Reading a nanobody interface with a Methylobacillus PEP-CTERM protein

The target is a PEP-CTERM protein-sorting domain-containing protein from Methylobacillus, or possibly one domain of it. The site is a face of beta strands with an adjoining loop, where hydrophobic side chains lie among polar groups. All structures and binding effects described here were inferred by computation, and none was observed experimentally.

Target sequence: MKKLLNAVKYLLVALTFSGTMAAQAAPVFEVDAATTIPGIYKYNVALLAGDYTLTLEDVDSSFSWLGVTIGQGAAQFGSLNLLGDVDEGILSFSIADTGIYTALLFAQGGVGPVNLVIAAIPEPEMAAMLLAGLGLVTFVARRRRKVS

Starting nanobody: QVQLQESGGGLVQAGGSLRLSCTTSGFTSSINIISWFRQAPGEEREFVGAITLQAGFTDYADSVKGRFTISRDNAKNTFYLQMNSLKTEDTAVYYCAAELPGVYYPRNPEDYDYWGQGTQVTVSS

The predicted pose of the binder on its target:
Amino acid sequence: MKKLLNAVKYLLVALTFSGTMAAQAAPVFEVDAATTIPGIYKYNVALLAGDYTLTLEDVDSSFSWLGVTIGQGAAQFGSLNLLGDVDEGILSFSIADTGIYTALLFAQGGVGPVNLVIAAIPEPEMAAMLLAGLGLVTFVARRRRKVS
Amino acid sequence: QVQLQESGGGLVQAGGSLRLSCTTSGFTSSINIISWFRQAPGEEREFVGAITLQAGFTDYADSVKGRFTISRDNAKNTFYLQMNSLKTEDTAVYYCAAELPGVYYPRNPEDYDYWGQGTQVTVSS
């Protein structure tokens, strides 16, 4: 029963983002399994006004602390911190003005590959239609995955 | 106009402490990291440490870890380098710097476009 509840929780989160696969499968920005040593890393990211997800992964569980912020200068729009045994995280953030933004990555206590992905979320009008359809798809997909 | 100005340098005895200040103005939205460097006579500029403007993440050279601390006064646009347990090999001109747009591992002096004038720190035995 606990395994089923955990699987349902993960499927809900995964299917919510998978339901917008066409938009989220094409990341705006990606660091793909880059070998990372301790330090601070700056990535400039061109973003249109809109809503986004940011995903951070400590691929091999190599770091005692892996963190990221998304912002512009001193202004912060979101942050993640992966401490100890936490190896991945996701956040959502919004951009009001089209421009250049910065992802600042912090790595400590190890050496290893890091994944960092920023992906757009569809416009509100399309998002409303997609969310209605996604809710239905998520419900159906969860029932199918329970059988497998 | 991006401007950085260091202050607080001077003569101090080994084992002592000193706090340097870097007053900043004119920062653009593309500047996200402030770093301290130092240069001894006849040496290349050496990374000391960095702080991010967003979350205040810090990174330090191994030679100063545990002895030096970087912090920020949000109200005054001032960054500090607190230097404790000073050694004679810490004698150098200390600079604060702001990074170039697009740099992704900013420990090298060539990663920085804006520099202060430097402040001398002399550690006597």

Numbering runs sequentially along each chain and follows no antibody scheme. In the starting design, CDR1 lay against the target's loop around G73, CDR2 covered the strands around T69 and L104, and CDR3 ran beside the strand carrying K42. Every mutation was in the nanobody, and each mutant was built on and compared with the baseline, meaning the best design up to that point.

The first mutant, L100->R/V103->G, changed two CDR3 residues that only grazed target K42. It outperformed the start in silico by a wide margin and became the baseline. R100 still made little contact, but G103 formed a backbone hydrogen bond to K42, while binder S30 lost its own. Binder P106 also settled against target I40. Glycine's flexibility may have let the backbone approach the lysine, although neither mutation was tested alone.

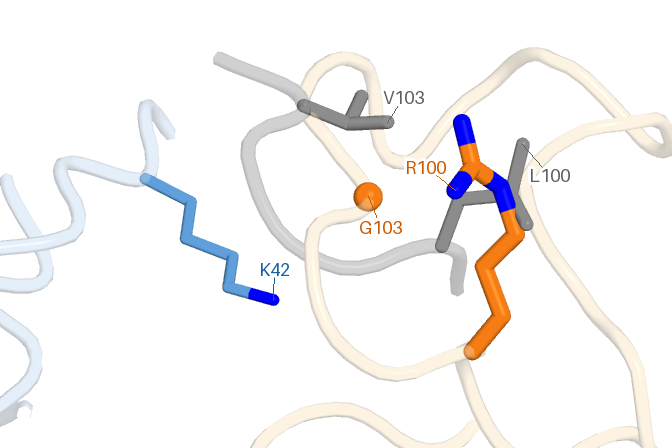
L100->R/V103->G beside target K42, with old side chains in gray, new ones in orange and target residues in blue. Dashes in these pictures mark polar contacts in a single prediction; some don't hold up in repeat predictions, and the text doesn't count them.

In F57->W/P109->L, the CDR2 phenylalanine had rested on target I40, W65, G67, V68, T69 and F106, while the CDR3 proline had no lasting contact. The pair was predicted to boost binding and was carried forward. W57 covered the same patch apart from I40, and L109 stayed off the target. A broad indole plausibly suits the space over a strand glycine, but the contacts alone do not explain the gain.

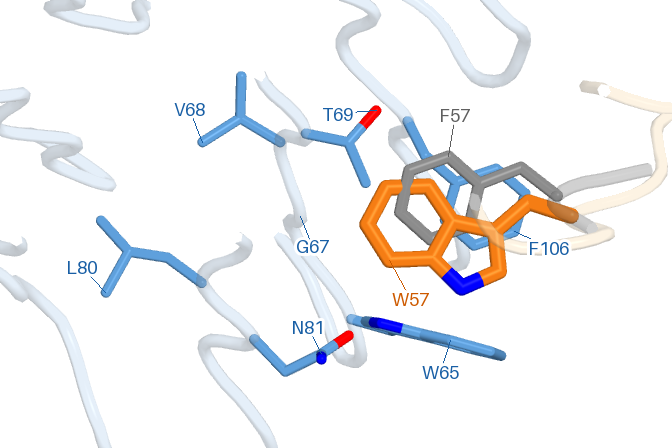
F57->W with target W65, G67, V68, T69 and F106.

N32->Q/T52->D came next. In CDR1, N32 had hydrogen-bonded to target T102 and the G73 backbone and leaned on L104, while T52 in CDR2 sat against I40 and L104. The mutant scored far below the baseline. Q32 kept the G73 bond but lost the one to T102, and binder S29 came away from the target loop. D52 stayed against the same hydrophobic residues, where a carboxylate probably pays heavily for shedding water.

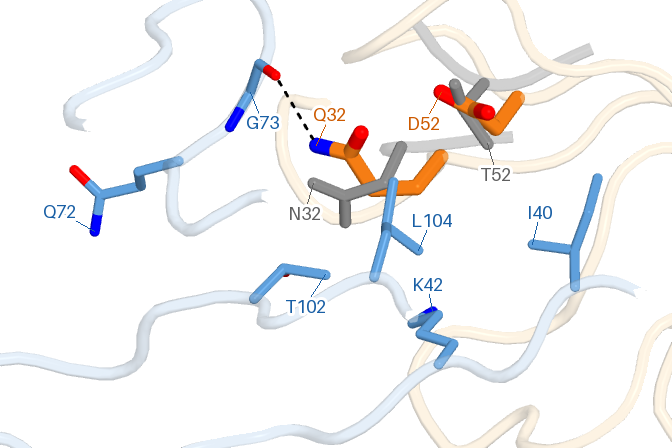
N32->Q/T52->D with target I40, G73, T102 and L104.

W57->F/P106->V put phenylalanine back over the target's W65 and F106 patch and replaced the CDR3 proline touching I40. The predicted effect was neutral, so the baseline stayed. F57 reached only T69 and F106, whereas V106 added contact with target G39 and a backbone-to-backbone hydrogen bond with I40. A loss in one loop may have offset a gain in the other.

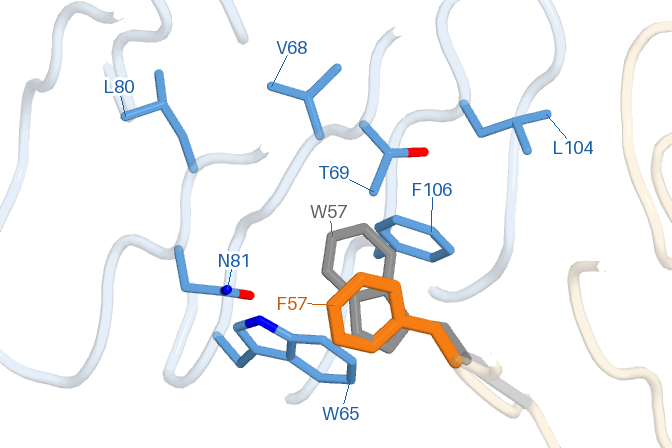
W57->F with target W65, V68, T69 and F106.

S29->M/Y104->N altered two residues that paired backbone to backbone with the target, S29 in CDR1 with G73 and Y104 in CDR3 with K42. S29 also touched Q72. This mutant scored about level with the baseline and was not kept. All of those contacts survived, presumably because main-chain bonds ask little of the side chain.

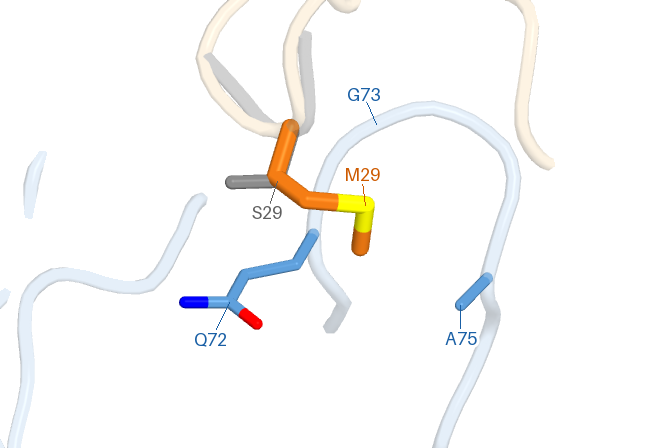
S29->M near target Q72, G73 and A75.

I31->D/Q54->I combined a CDR1 residue that merely brushed target G73 and A74 with a well-connected one in CDR2. Q54 had hydrogen-bonded to target T69 and the G73 backbone while lying against G71, Q76 and L104. The predicted effect was strongly negative, and the nanobody could not be placed reliably. Isoleucine cannot make glutamine's side-chain bonds, which is a likely cause, though the new charge at 31 may have contributed.

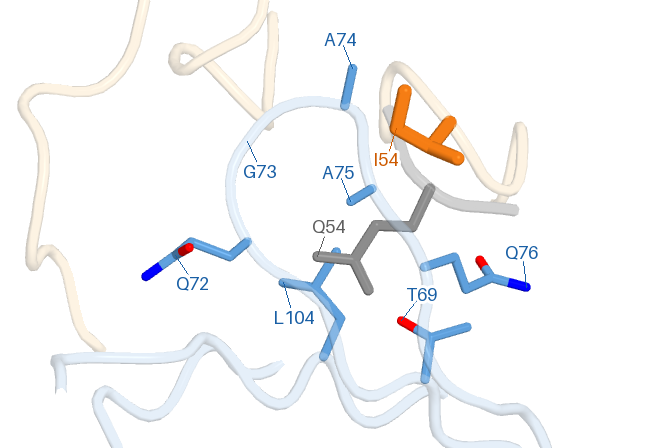
Q54->I with target T69, G73, Q76 and L104.

With T52->I/W57->L, the threonine beside target I40 and L104 grew larger, and the ring over W65 and F106 became aliphatic. The mutant underperformed badly in silico, leaving no trustworthy model of the complex. Crowding at 52 and loss of a flat surface at 57 are both reasonable guesses.

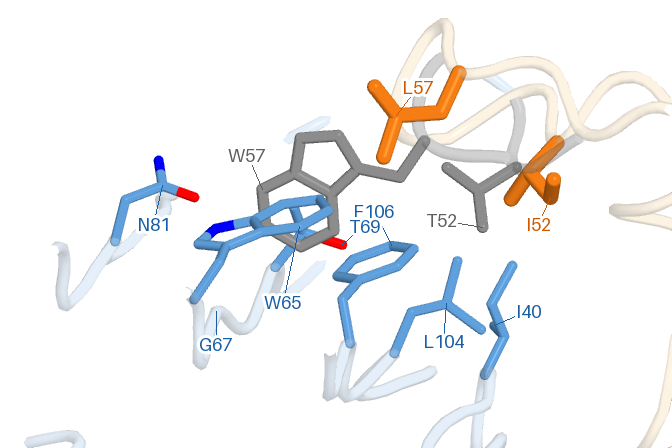
T52->I/W57->L with target I40, W65, L104 and F106.

W57->P/D59->N replaced that same ring along with the CDR2 aspartate resting on target G39 and I40. It was predicted to diminish binding greatly, and no dependable binding mode emerged. Proline removes the aromatic surface and constrains the backbone, so it could have masked any effect of the milder change at 59.

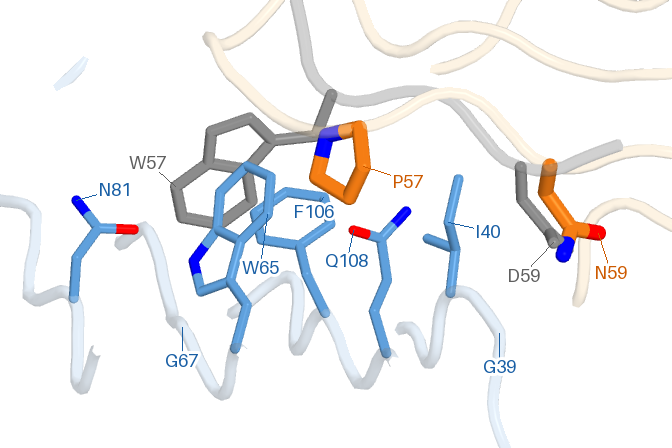
W57->P/D59->N with target G39, I40, W65 and F106.

In Q54->I/Y105->M, the glutamine bridging target T69 and G73 was exchanged together with a CDR3 tyrosine that lay on target Y41. The modelled interaction got much weaker. I54 touched only A74, M105 found no steady partner, and binder N32 lost its hold on target T102. This suggests that Q54 helps seat its neighbours, although the tyrosine's share cannot be separated out.

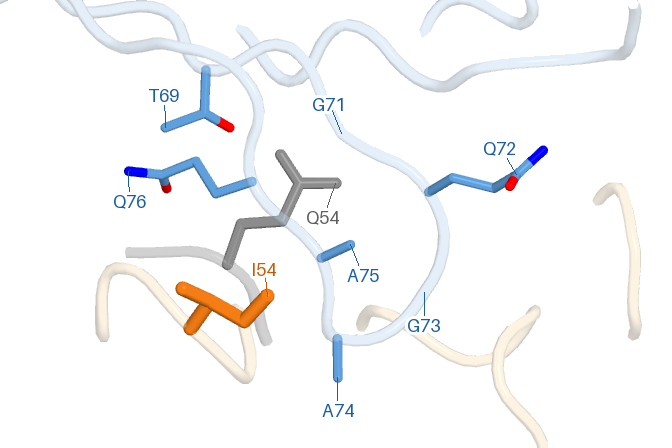
Q54->I with target T69, G71, G73 and A74.

N32->G/D59->K removed the amide bonded to target G73 and T102 and reversed the charge next to G39 and I40. It scored far below the baseline, and its position on the target was uncertain. The missing hydrogen bonds, the long cationic side chain or both could have been responsible.

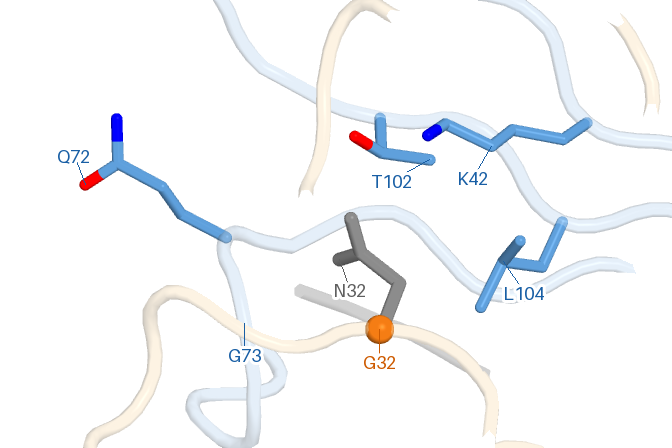
N32->G laid onto the earlier design's pose, with target G73, T102 and L104.

T52->V/R100->Q changed the threonine against target I40 and L104, and the arginine whose backbone bonded to K42 in this baseline. The predicted effect was large and negative, with no reliable complex to inspect. Valine is nearly threonine's size, so the hydroxyl might matter, perhaps for the shape of CDR2. The contacts do not establish that, and losing the arginine may have mattered too.

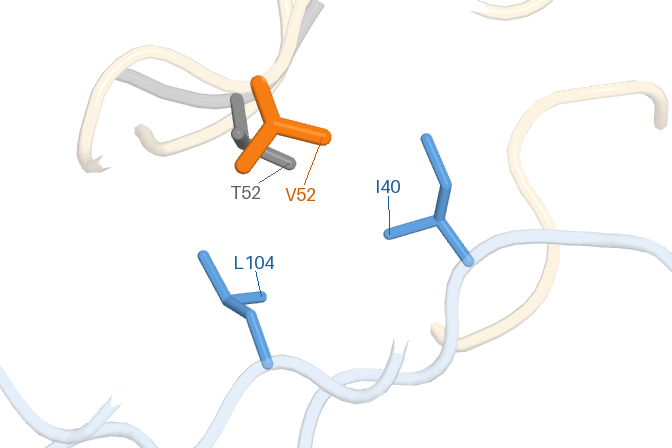
T52->V beside target I40 and L104.

E99->D/Y104->M involved two CDR3 partners of target K42. E99 had lain against the lysine and formed a salt bridge with it, and Y104 had paired with its backbone. The modelled interaction got stronger, and both mutations entered the baseline. D99 kept the salt bridge with a shorter side chain, while M104 kept the backbone bond and added contact with target Y43. Either a less mobile acid or the added packing could account for the improvement.

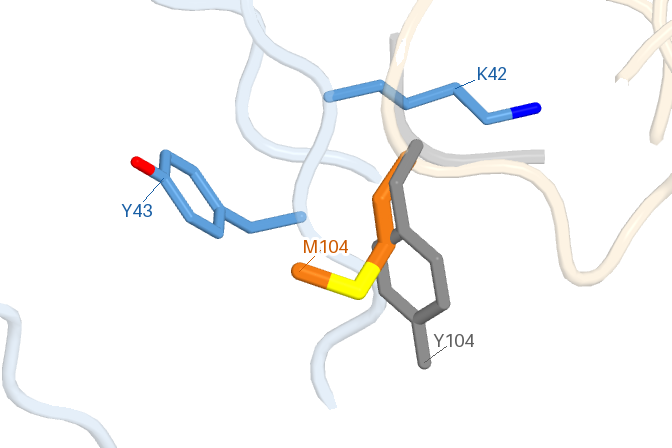
Y104->M beside target K42 and Y43.

Q54->L/W57->I put aliphatic residues in place of the glutamine bonded to target T69 and G73 and the tryptophan spanning W65, G67, V68, T69 and F106. This mutant greatly underperformed the new baseline in silico. L54 lay against A74, A75 and Q76 without hydrogen bonds, and I57 retained only W65 and F106. Both positions had let go of T69, which probably loosened CDR2.

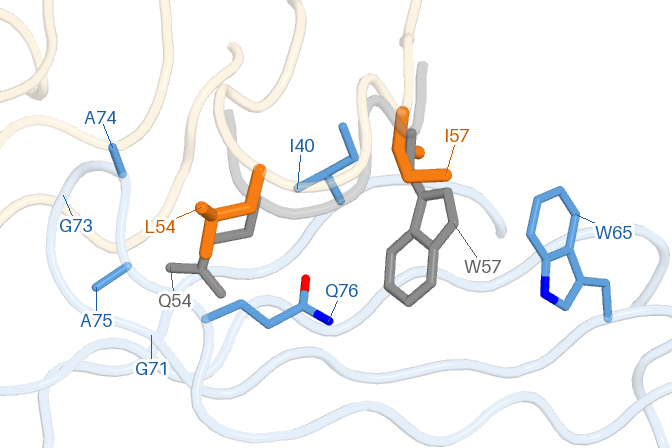
Q54->L/W57->I with target W65, A74, A75 and Q76.

S29->L/W57->I paired the same tryptophan replacement with a change to the serine at target Q72 and G73. Binding was predicted to diminish sharply. L29 preserved the serine's contacts, but I57 lost G67, V68 and T69, and binder G103 lost its bond to target K42. Since position 29 had already accepted methionine, the missing ring is the likelier cause.

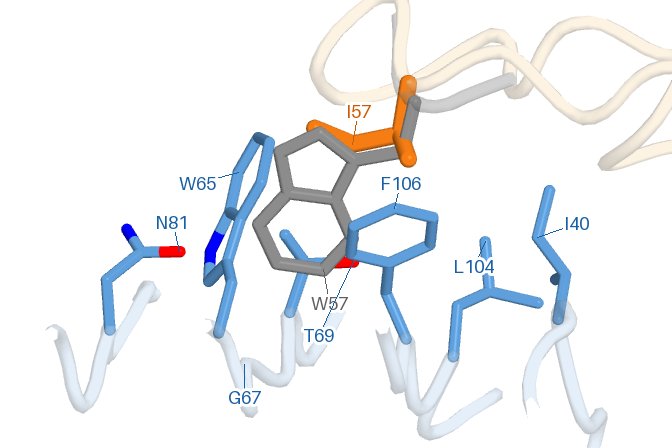
W57->I with target W65, G67, T69 and F106.

N32->P/W57->V exchanged the asparagine linking target G73 and T102 and the indole on the W65 patch. It scored far below the baseline and gave no convincing bound arrangement. Proline offers no side-chain hydrogen bonds and valine covers little surface, so CDR1 and CDR2 may each have lost an anchor.

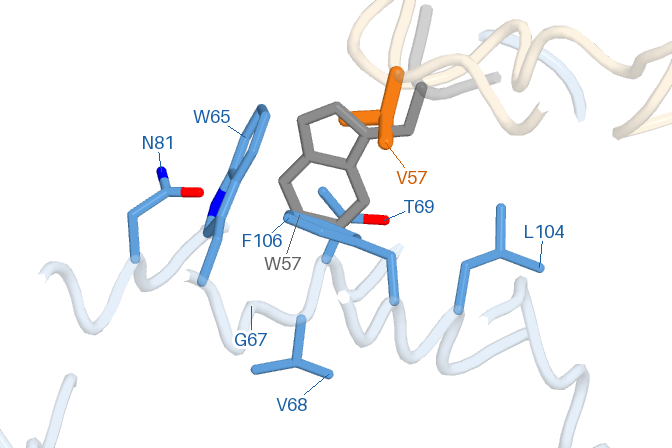
W57->V with target W65, G67, V68, T69 and F106.

Q54->L/W57->F removed the amide bonded to target T69 and G73 and set a smaller ring over W65 and F106. The predicted effect was negative, though less severe than for Q54->L/W57->I. F57 covered the tryptophan's whole patch plus I40, and L54 touched T69 without bonding to it. These two mutants differed only at 57, so here the predictions preferred phenylalanine to isoleucine. The remaining deficit may reflect the lost glutamine bonds, the smaller ring or both.

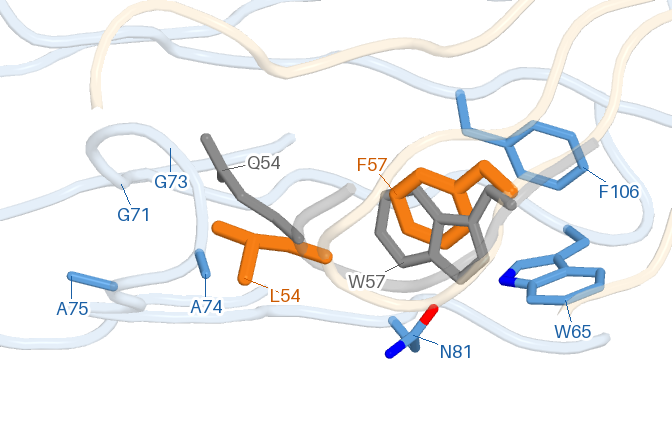
Q54->L/W57->F with target W65, G73, A74 and F106.

T52->H/D59->E enlarged two residues flanking target I40, with T52 also touching L104 and D59 touching G39. The modelled interaction became much weaker. Yet H52 gained a hydrogen bond to target T69 and E59 gained one to the I40 backbone, so the contacts do not explain the result. Strain or the burial of polar groups might have cost more than the new bonds returned.

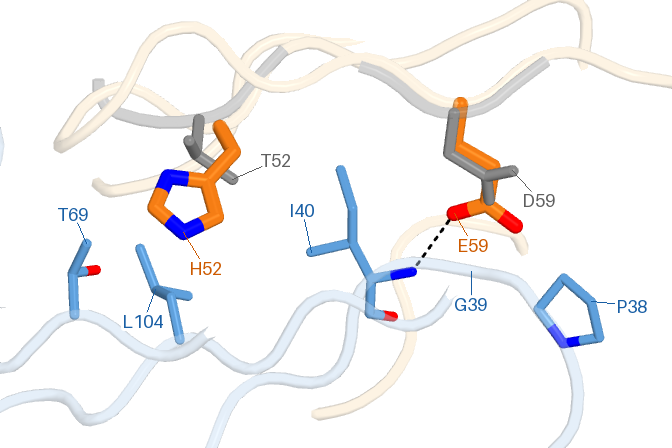
T52->H/D59->E with target G39, I40, T69 and L104.

The best design overall carried F57->W/E99->D/L100->R/V103->G/Y104->M/P109->L. It far outperformed the start in silico, and its interface was modelled with confidence.

Final nanobody: QVQLQESGGGLVQAGGSLRLSCTTSGFTSSINIISWFRQAPGEEREFVGAITLQAGWTDYADSVKGRFTISRDNAKNTFYLQMNSLKTEDTAVYYCAADRPGGMYPRNLEDYDYWGQGTQVTVSS

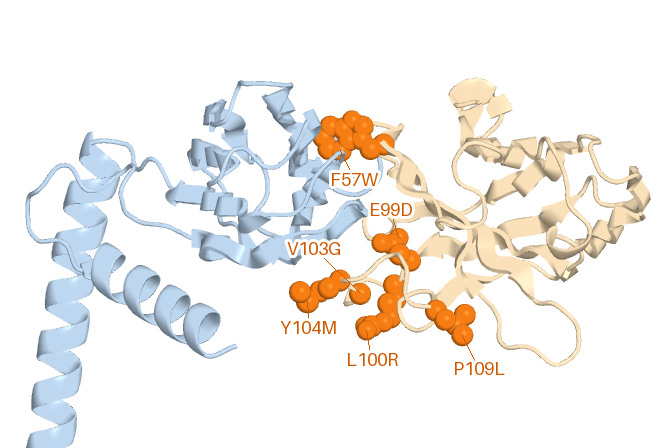
The final complex, with the target in pale blue, the nanobody in pale orange and side chains that differ from the start as orange spheres.

For this target, the predictions favor an aromatic residue at binder position 57, probably tryptophan, over target W65, G67, V68, T69 and F106. They favor glutamine at 54 and asparagine at 32, whose amides tie the target's G73 backbone to T69 and T102, respectively. Around target I40 they favor keeping the small T52 and D59, although those were only changed alongside other residues. In CDR3 they favor surrounding target K42 with an acid at 99 and backbone hydrogen bonds from 100, 103 and 104, which were arginine, glycine and methionine in the best design.

Binder positions 29 and 104, which bond through their main chain, appear to allow more variety. The predictions argue against aliphatic residues or proline at 57, hydrophobic replacements at 54, a longer or missing amide at 32, and added charge, added bulk or loss of the hydroxyl at 52.